Scientist: The target is a DUF2188 domain-containing protein from Bacteria candidate phyla.

Target sequence: MSNYHVMKRSDGGWEDKREHADRAARVYENQKEAITGAEQHAHNSGGGEVKIHRSDNNQIREAYTIPPAKDPFPPKG

Starting nanobody, numbered sequentially: QVQLQESGGGLVQAGGSLRLSCAASGSIDSLYIMTWYRQAPGKQREWVATMFRLGGTQYASSVEGRFTLSRDNAKNTVYLQMNSLKPEDTAVYYCNLYDHYRGYWGQGTQVTVSS

Co-folded model of the target and the binder:
Amino acid sequence: MSNYHVMKRSDGGWEDKREHADRAARVYENQKEAITGAEQHAHNSGGGEVKIHRSDNNQIREAYTIPPAKDPFPPKG
Amino acid sequence: QVQLQESGGGLVQAGGSLRLSCAASGSIDSLYIMTWYRQAPGKQREWVATMFRLGGTQYASSVEGRFTLSRDNAKNTVYLQMNSLKPEDTAVYYCNLYDHYRGYWGQGTQVTVSS
């Protein structure tokens, strides 16, 4: 289960980055592609959250849950 | 409060087609993630396909090329078109919706594929 961050890059592109990773998982031309990529990565990693940062600073402005691609969340309820 | 209703299941011969619907009612965000899972008797529930918030799709390898997702945003409904059905596709199909942090499940719809 892994969380992914969507951020604007200093070079003008966009990235998604696994939480606690040193490097971006992938770089994209626009935010929409980065969001979709982050959702796919979280989905494939057993679920988690996608956290979208503001383009003008590093503050998270939105976060939401991504269900898993394999075993759904157990029990909850 | 959100309620999900699956429909479109039934009995079909191998090679046939069905279209499942998952309709959401109630107060939901216009952006949501809808996922299909399925469970055959005596087996663990498995992931089938996902439509992400912005329309991207991803499919399990066992169904890729045969199943297709589509969405009608005006009706808050996601469709699963199932073509070239095989007996191995027999299962109860469940839709799941996440609206930010809230997850919802439908009751399931039975799909039975006979040889």
């Amino acid at each position: 289960m892994s969380n992914y961050h969507v951020m604007k890059r200093s070079d003008g592109g966009w990235e998604d980055k696994r939480e606690h990773a040193d490097r971006a998982a992938r770089v994209y031309e626009n935010q929409k592609e980065a969001i979709t990529g982050a959702e796919q990565h979280a989905h494939n990693s057993g679920g988690g959250e996608v956290k979208i940062h503001r383009s003008d600073n590093n503050q998270i402005r939105e976060a939401y849950t991504i269900p898993p691609a394999k075993d759904p969340f157990p029990p909850k309820g | 409060q959100v309620q999900l209703q699956e429909s479109g299941g039934g009995l079909v011969q191998a090679g046939g087609s069905l279209r499942l619907s998952c309709a959401a009612s109630g107060s939901i965000d216009s952006l949501y993630i809808m996922t299909w899972y399925r469970q055959a008797p005596g087996k663990q529930r498995e992931w089938v396909a996902t439509m992400f918030r912005l329309g991207g799709t991803q499919y399990a390898s066992s169904v890729e090329g045969r199943f297709t997702l589509s969405r009608d945003n005006a009706k808050n409904t996601v469709y699963l078109q199932m073509n070239s059905l095989k007996p191995e596709d027999t299962a109860v199909y469940y839709c799941n919706l996440y609206d930010h942090y809230r997850g919802y499940w439908g009751q399931g719809t039975q799909v039975t594929v006979s040889s």

Colleague: All structures and binding effects here are model predictions, and experiments might show something different.

Scientist: Tell me whether the binder edits F52->W and R53->K affect binding.

Colleague: They seem to: predicted binding weakens. In CDR2, F52 lies against the target's helix at E39, Q40 and H43, while R53 forms a salt bridge with target E62. The variant has no reliable pose, so neither the larger ring nor the shorter lysine can be singled out.

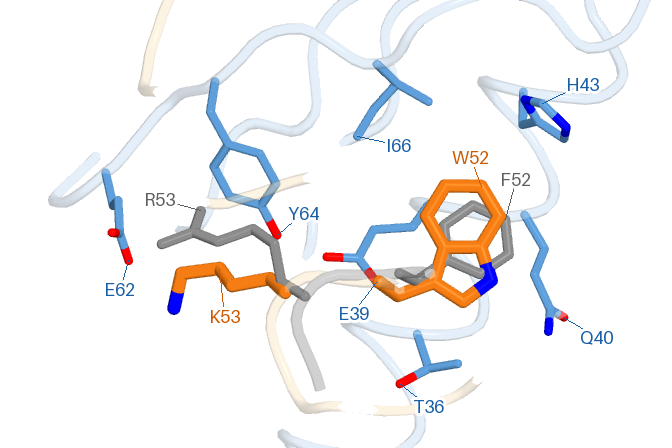
F52->W and R53->K near target E39, H43 and E62, with old side chains gray, new ones orange and target residues blue. In every panel, a dashed line is a polar contact in that particular model; a bond that most other predictions lack is treated as absent in the text.

Scientist: Evaluate L54->F and H100->R against the starting design.

Colleague: The pair probably outperforms it and is carried forward. F54 covers target K32 and I35 as leucine did, perhaps more fully. In CDR3, R100 rests against target E62 but gives up histidine's hydrogen bond there. Binder R53 gains a salt bridge with target E39. Either edit could be responsible.

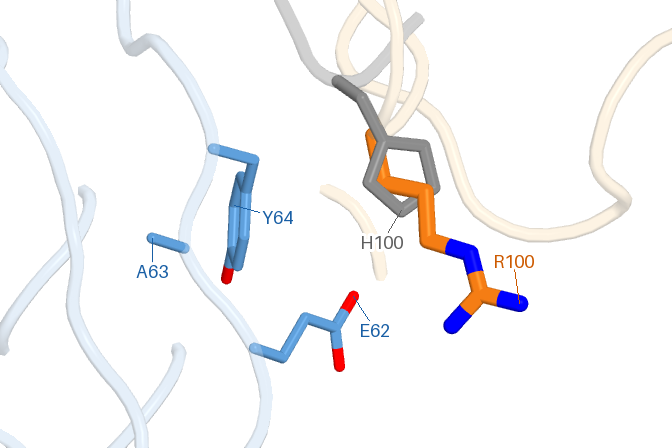
H100->R beside target E62, A63 and Y64.

Scientist: Are I33->V, T35->F and T50->P likely to strengthen binding?

Colleague: No, they probably weaken it. In CDR1, V33 only grazes the target, though F35 reaches target H43 and P67. Proline at CDR2 position 50 cannot keep threonine's hydrogen bond to H43, and binder W47 loses its bond there too, which may outweigh the added packing.

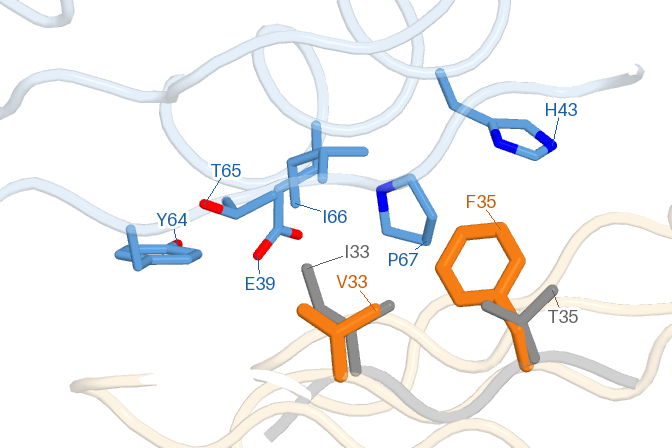
I33->V and T35->F near target E39, H43 and P67.

Scientist: Is the variant with I33->Y, F54->G and Q58->D better, worse or the same as the best design so far?

Colleague: Much worse, by prediction, with no dependable pose. Glycine removes the ring covering target K32 and I35, tyrosine adds bulk near target E39, and aspartate replaces the CDR2 glutamine bonded to target N44. Any of these could hurt.

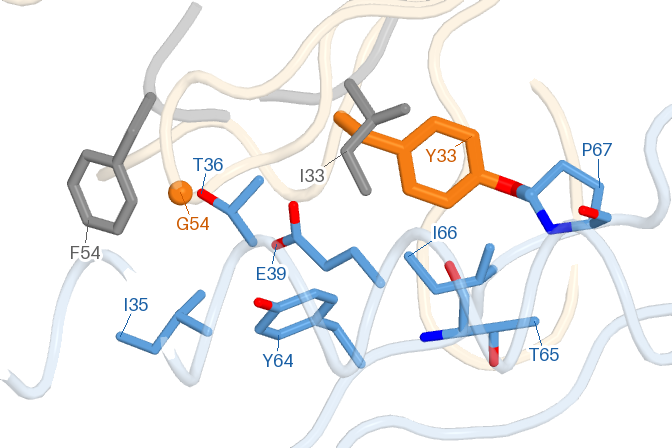
I33->Y and F54->G near target I35, E39 and Y64.

Scientist: Tell me whether T50->S and R53->P leave binding better or worse.

Colleague: Far worse, the model suggests, and it cannot place the binder with confidence. Serine keeps the hydroxyl that bonded to target H43, but proline removes the salt bridges to target E39 and E62 and may distort CDR2.

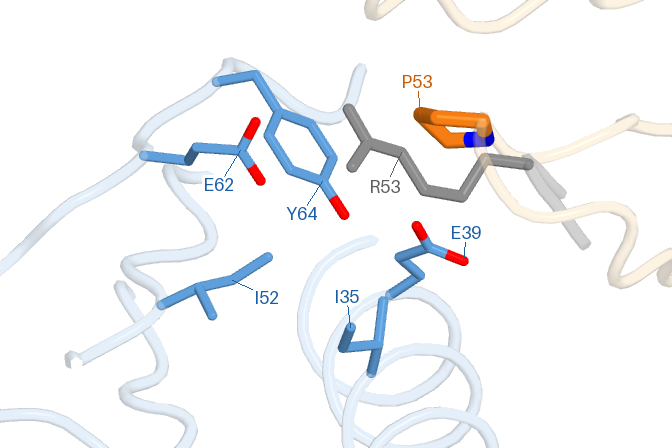
R53->P near target E39, E62 and Y64.

Scientist: Do T50->N and Y98->V affect binding?

Colleague: They seem to: modelled binding weakens. N50 preserves the hydrogen bond to target H43, but in CDR3, V98 hardly reaches target T65 and P67, where tyrosine lay. That lost packing may matter, as may the loss of binder R53's salt bridge with target E39.

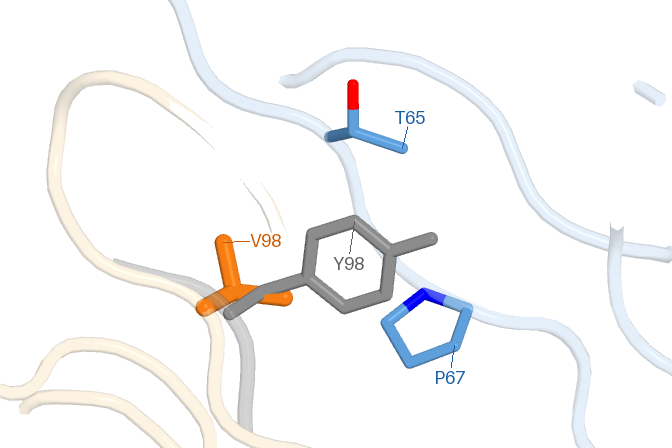
Y98->V beside target T65 and P67.

Scientist: Evaluate T50->E and F54->E against the best design so far.

Colleague: They probably underperform it badly, and no convincing pose emerges. One glutamate replaces the threonine bonded to target H43, and the other replaces the ring on target K32 and I35. Added negative charge may be unwelcome along a helix that already carries E39.

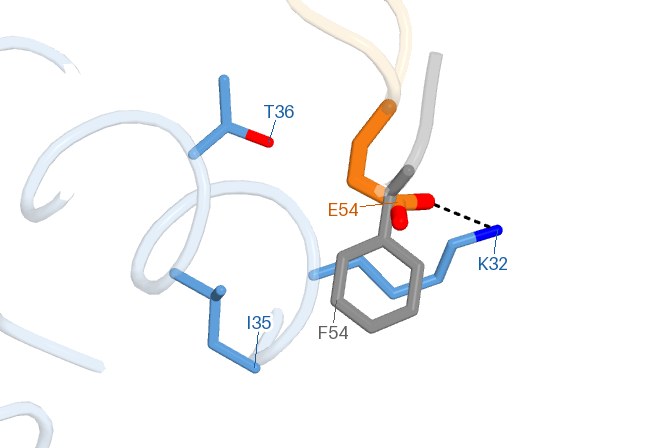
F54->E near target K32, I35 and T36.

Scientist: Are R53->H and Y98->E likely to strengthen binding?

Colleague: No, they probably weaken it greatly. The pose is unresolved, so I can only infer why. Histidine is short and mostly neutral, a poor substitute for arginine between target E39 and E62, and glutamate offers target P67 no ring.

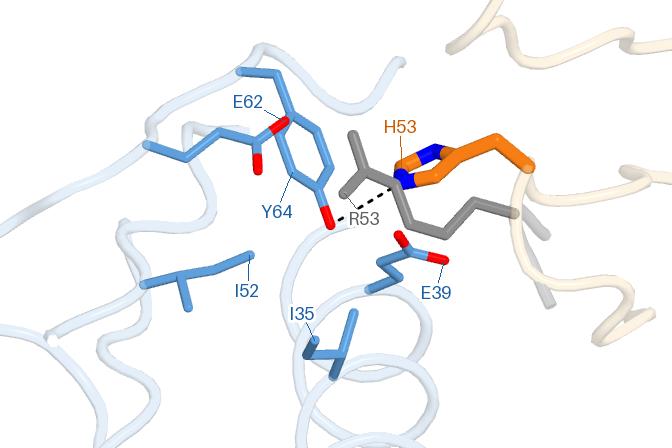
R53->H near target E39, E62 and Y64.

Scientist: With T35->K and Q58->R, is the binder better, worse or the same?

Colleague: Much worse, as computed. Binder T35 scarcely met the target, whereas K35 hydrogen-bonds to the backbone of target P68. R58 trades a bond to target N44 for packing against Q40. Contacts grow overall, so they don't explain the drop.

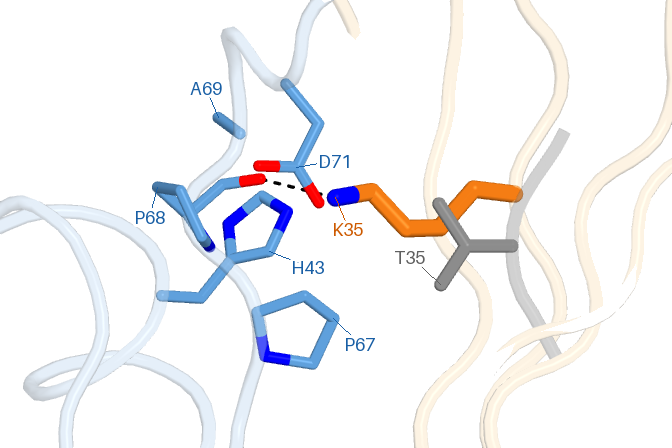
T35->K near target P67, P68 and A69.

Scientist: Tell me whether I33->V, T50->R and Y101->T leave binding better or worse.

Colleague: Better, in the prediction, so this becomes the best design so far. R50 keeps the hydrogen bond to target H43 and extends to the target's loop, packing against I66 and P67 and bonding to the P67 and P68 backbone. V33 moves from target E39 to Y64 and P67, while CDR3's T101 replaces a tyrosine that had no stable contact. Binder Y32 also engages target E62 and Y64, though it did so in weaker variants too. Arginine's reach is a plausible cause, but it isn't isolated.

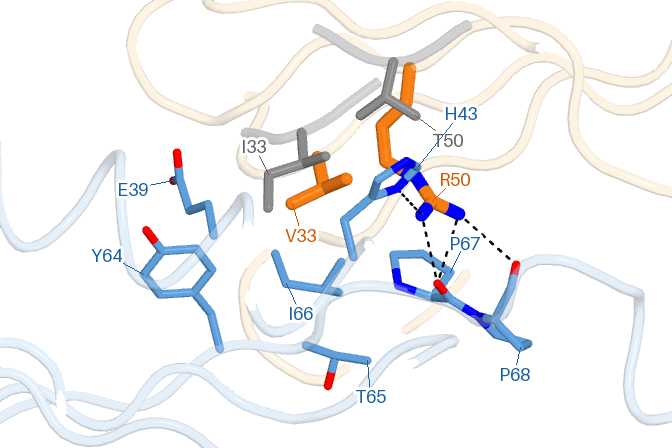
T50->R and I33->V near target H43, Y64, P67 and P68.

Scientist: Do Q58->T and Y98->H affect binding?

Colleague: They seem to: predicted binding improves, and both are kept. Q58, by now bonded to target Q40, gives way to a threonine that simply rests on target H43. H98 keeps a ring against target T65 and P67. The contacts offer no clear reason for the gain.

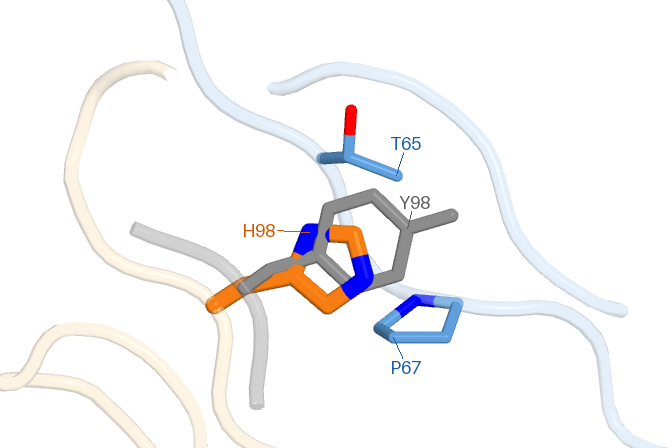
Y98->H beside target T65 and P67.

Scientist: Evaluate Y32->T and F52->Y against the best design so far.

Colleague: They probably underperform it. In CDR1, T32 still touches target Y64 but loses tyrosine's hydrogen bond to target E62. Y52 meets the same helix residues as phenylalanine, so the shortened side chain at 32 is the likelier cause.

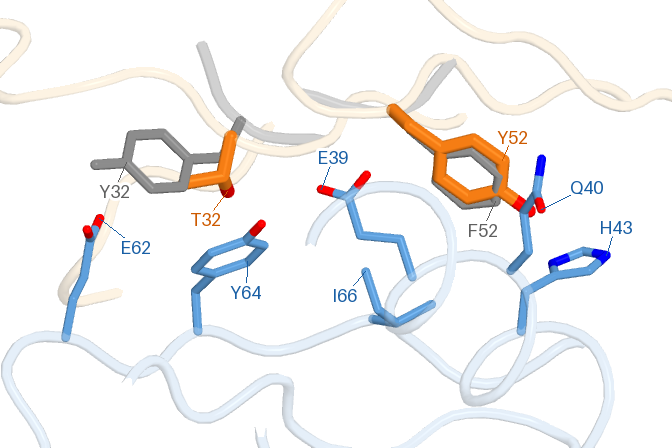
F52->Y and Y32->T near target E39, H43, E62 and Y64.

Scientist: Are R50->F, R53->M and D99->F likely to strengthen binding?

Colleague: No, they probably weaken it. F50 still packs against target I66 and P67 but loses arginine's hydrogen bonds. M53 keeps the backbone bond to target E39 but cannot form the E62 salt bridge. CDR3 position 99 contributes little with either residue. The binder shifts, and its Y32 loses contact. Packing apparently doesn't replace the polar links.

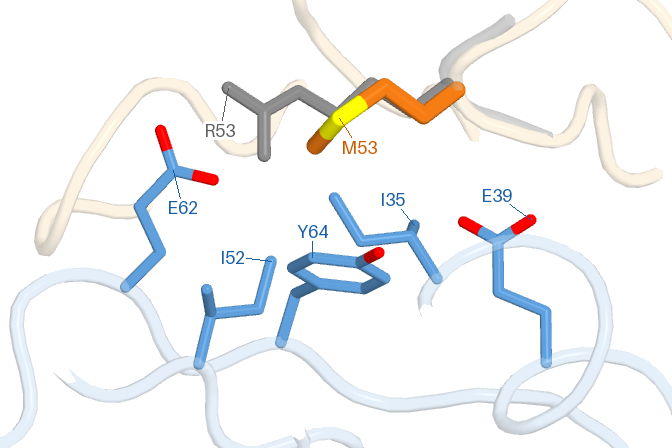
R53->M near target I35, E39, E62 and Y64.

Scientist: Is the variant with F54->Y and R100->P better, worse or the same?

Colleague: About the same by prediction, so it isn't adopted. Y54 covers target K32 and I35 as phenylalanine does, while P100 only brushes target E62, where arginine rested. This suggests that either ring suits 54 and that R100 is dispensable.

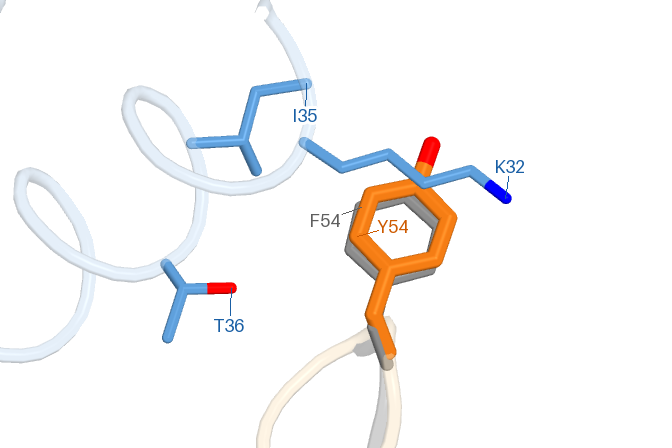
F54->Y near target K32, I35 and T36.

Scientist: Tell me whether T35->D and R50->L leave binding better or worse.

Colleague: Far worse, according to the model. L50 touches target H43 and P67 without arginine's hydrogen bonds, and D35 presses a charge against P67, which threonine barely reached. The binder's framework residues Y37, R45 and W47 also lose bonds to the target's backbone, suggesting a looser hold on that loop.

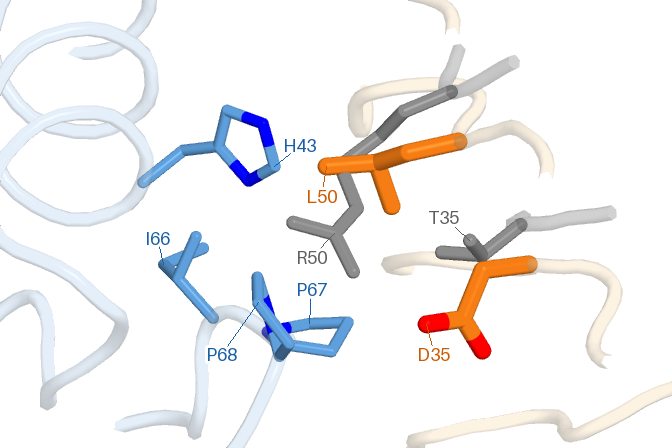
R50->L and T35->D near target H43, P67 and P68.

Scientist: Do V33->F, R50->T and F54->D affect binding?

Colleague: They seem to: computed binding weakens sharply, with no trustworthy pose. Phenylalanine may crowd target Y64 and I66, threonine gives up arginine's reach to target P67, and aspartate puts a charge beside hydrophobic target I35. Their effects can't be separated.

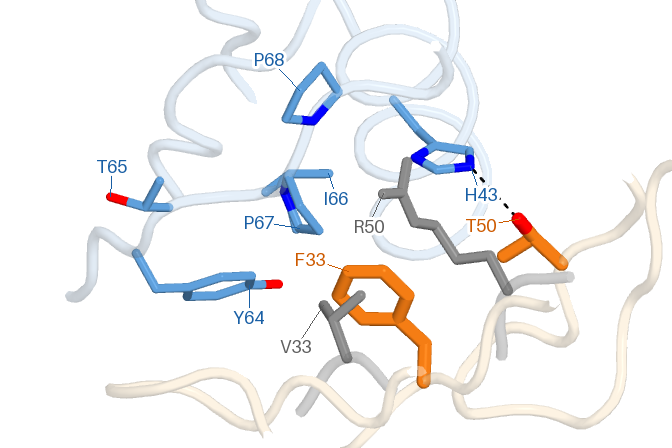
R50->T and V33->F near target H43, Y64, I66 and P67.

Scientist: Evaluate Y32->V, F52->P and D99->G against the best design so far.

Colleague: They probably underperform it by a wide margin, and the pose is uncertain. Valine cannot hydrogen-bond to target E62, proline removes the ring lying on the target's helix, and glycine may loosen CDR3.

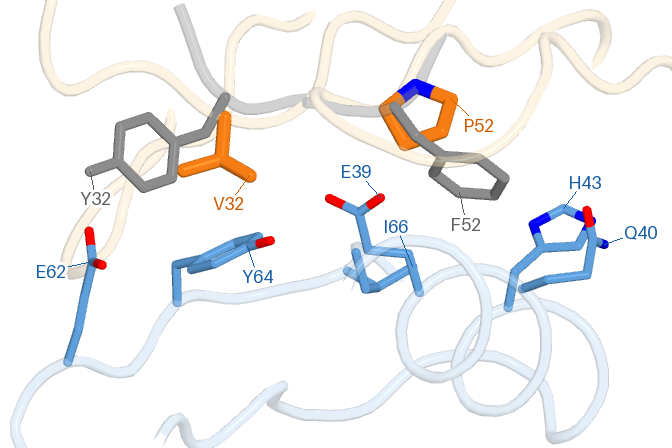
Y32->V and F52->P near target E39, H43, E62 and Y64, with the variant laid onto the earlier design's pose.

Scientist: Which design is best overall?

Colleague: The one carrying I33->V, T50->R, L54->F, Q58->T, Y98->H, H100->R and Y101->T. It is predicted to bind far better than the start, with a confidently modelled interface.

Final sequence: QVQLQESGGGLVQAGGSLRLSCAASGSIDSLYVMTWYRQAPGKQREWVARMFRFGGTTYASSVEGRFTLSRDNAKNTVYLQMNSLKPEDTAVYYCNLHDRTRGYWGQGTQVTVSS

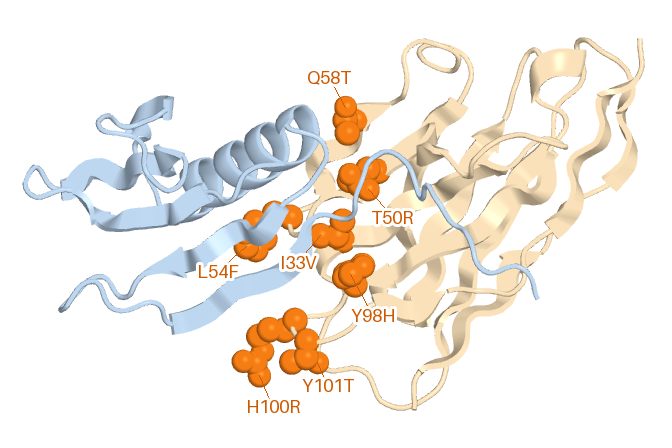
The final complex, with the target pale blue, the binder pale orange and side chains that differ from the start as orange spheres.

Scientist: What does this target want from a binder?

Colleague: The predictions favor two arginines in the binder's CDR2: R50 spanning target H43 and the P67 backbone, and R53 pairing with target E62. They favor rings at binder 52 and 54 against the target's helix, tyrosine at 32 for target E62 and Y64, and a ring such as histidine at 98 against target T65 and P67. A compact hydrophobic residue fits at binder 33 and threonine at 58, while framework Y37, R45 and W47 hold the backbone of the target's loop. Binder 100 looks tolerant.

They disfavor acidic residues or prolines at these CDR2 contacts, hydrophobic replacements for R50 and R53, large rings at binder 33 and charges at binder 35. Because every variant combines edits, these preferences remain inferences.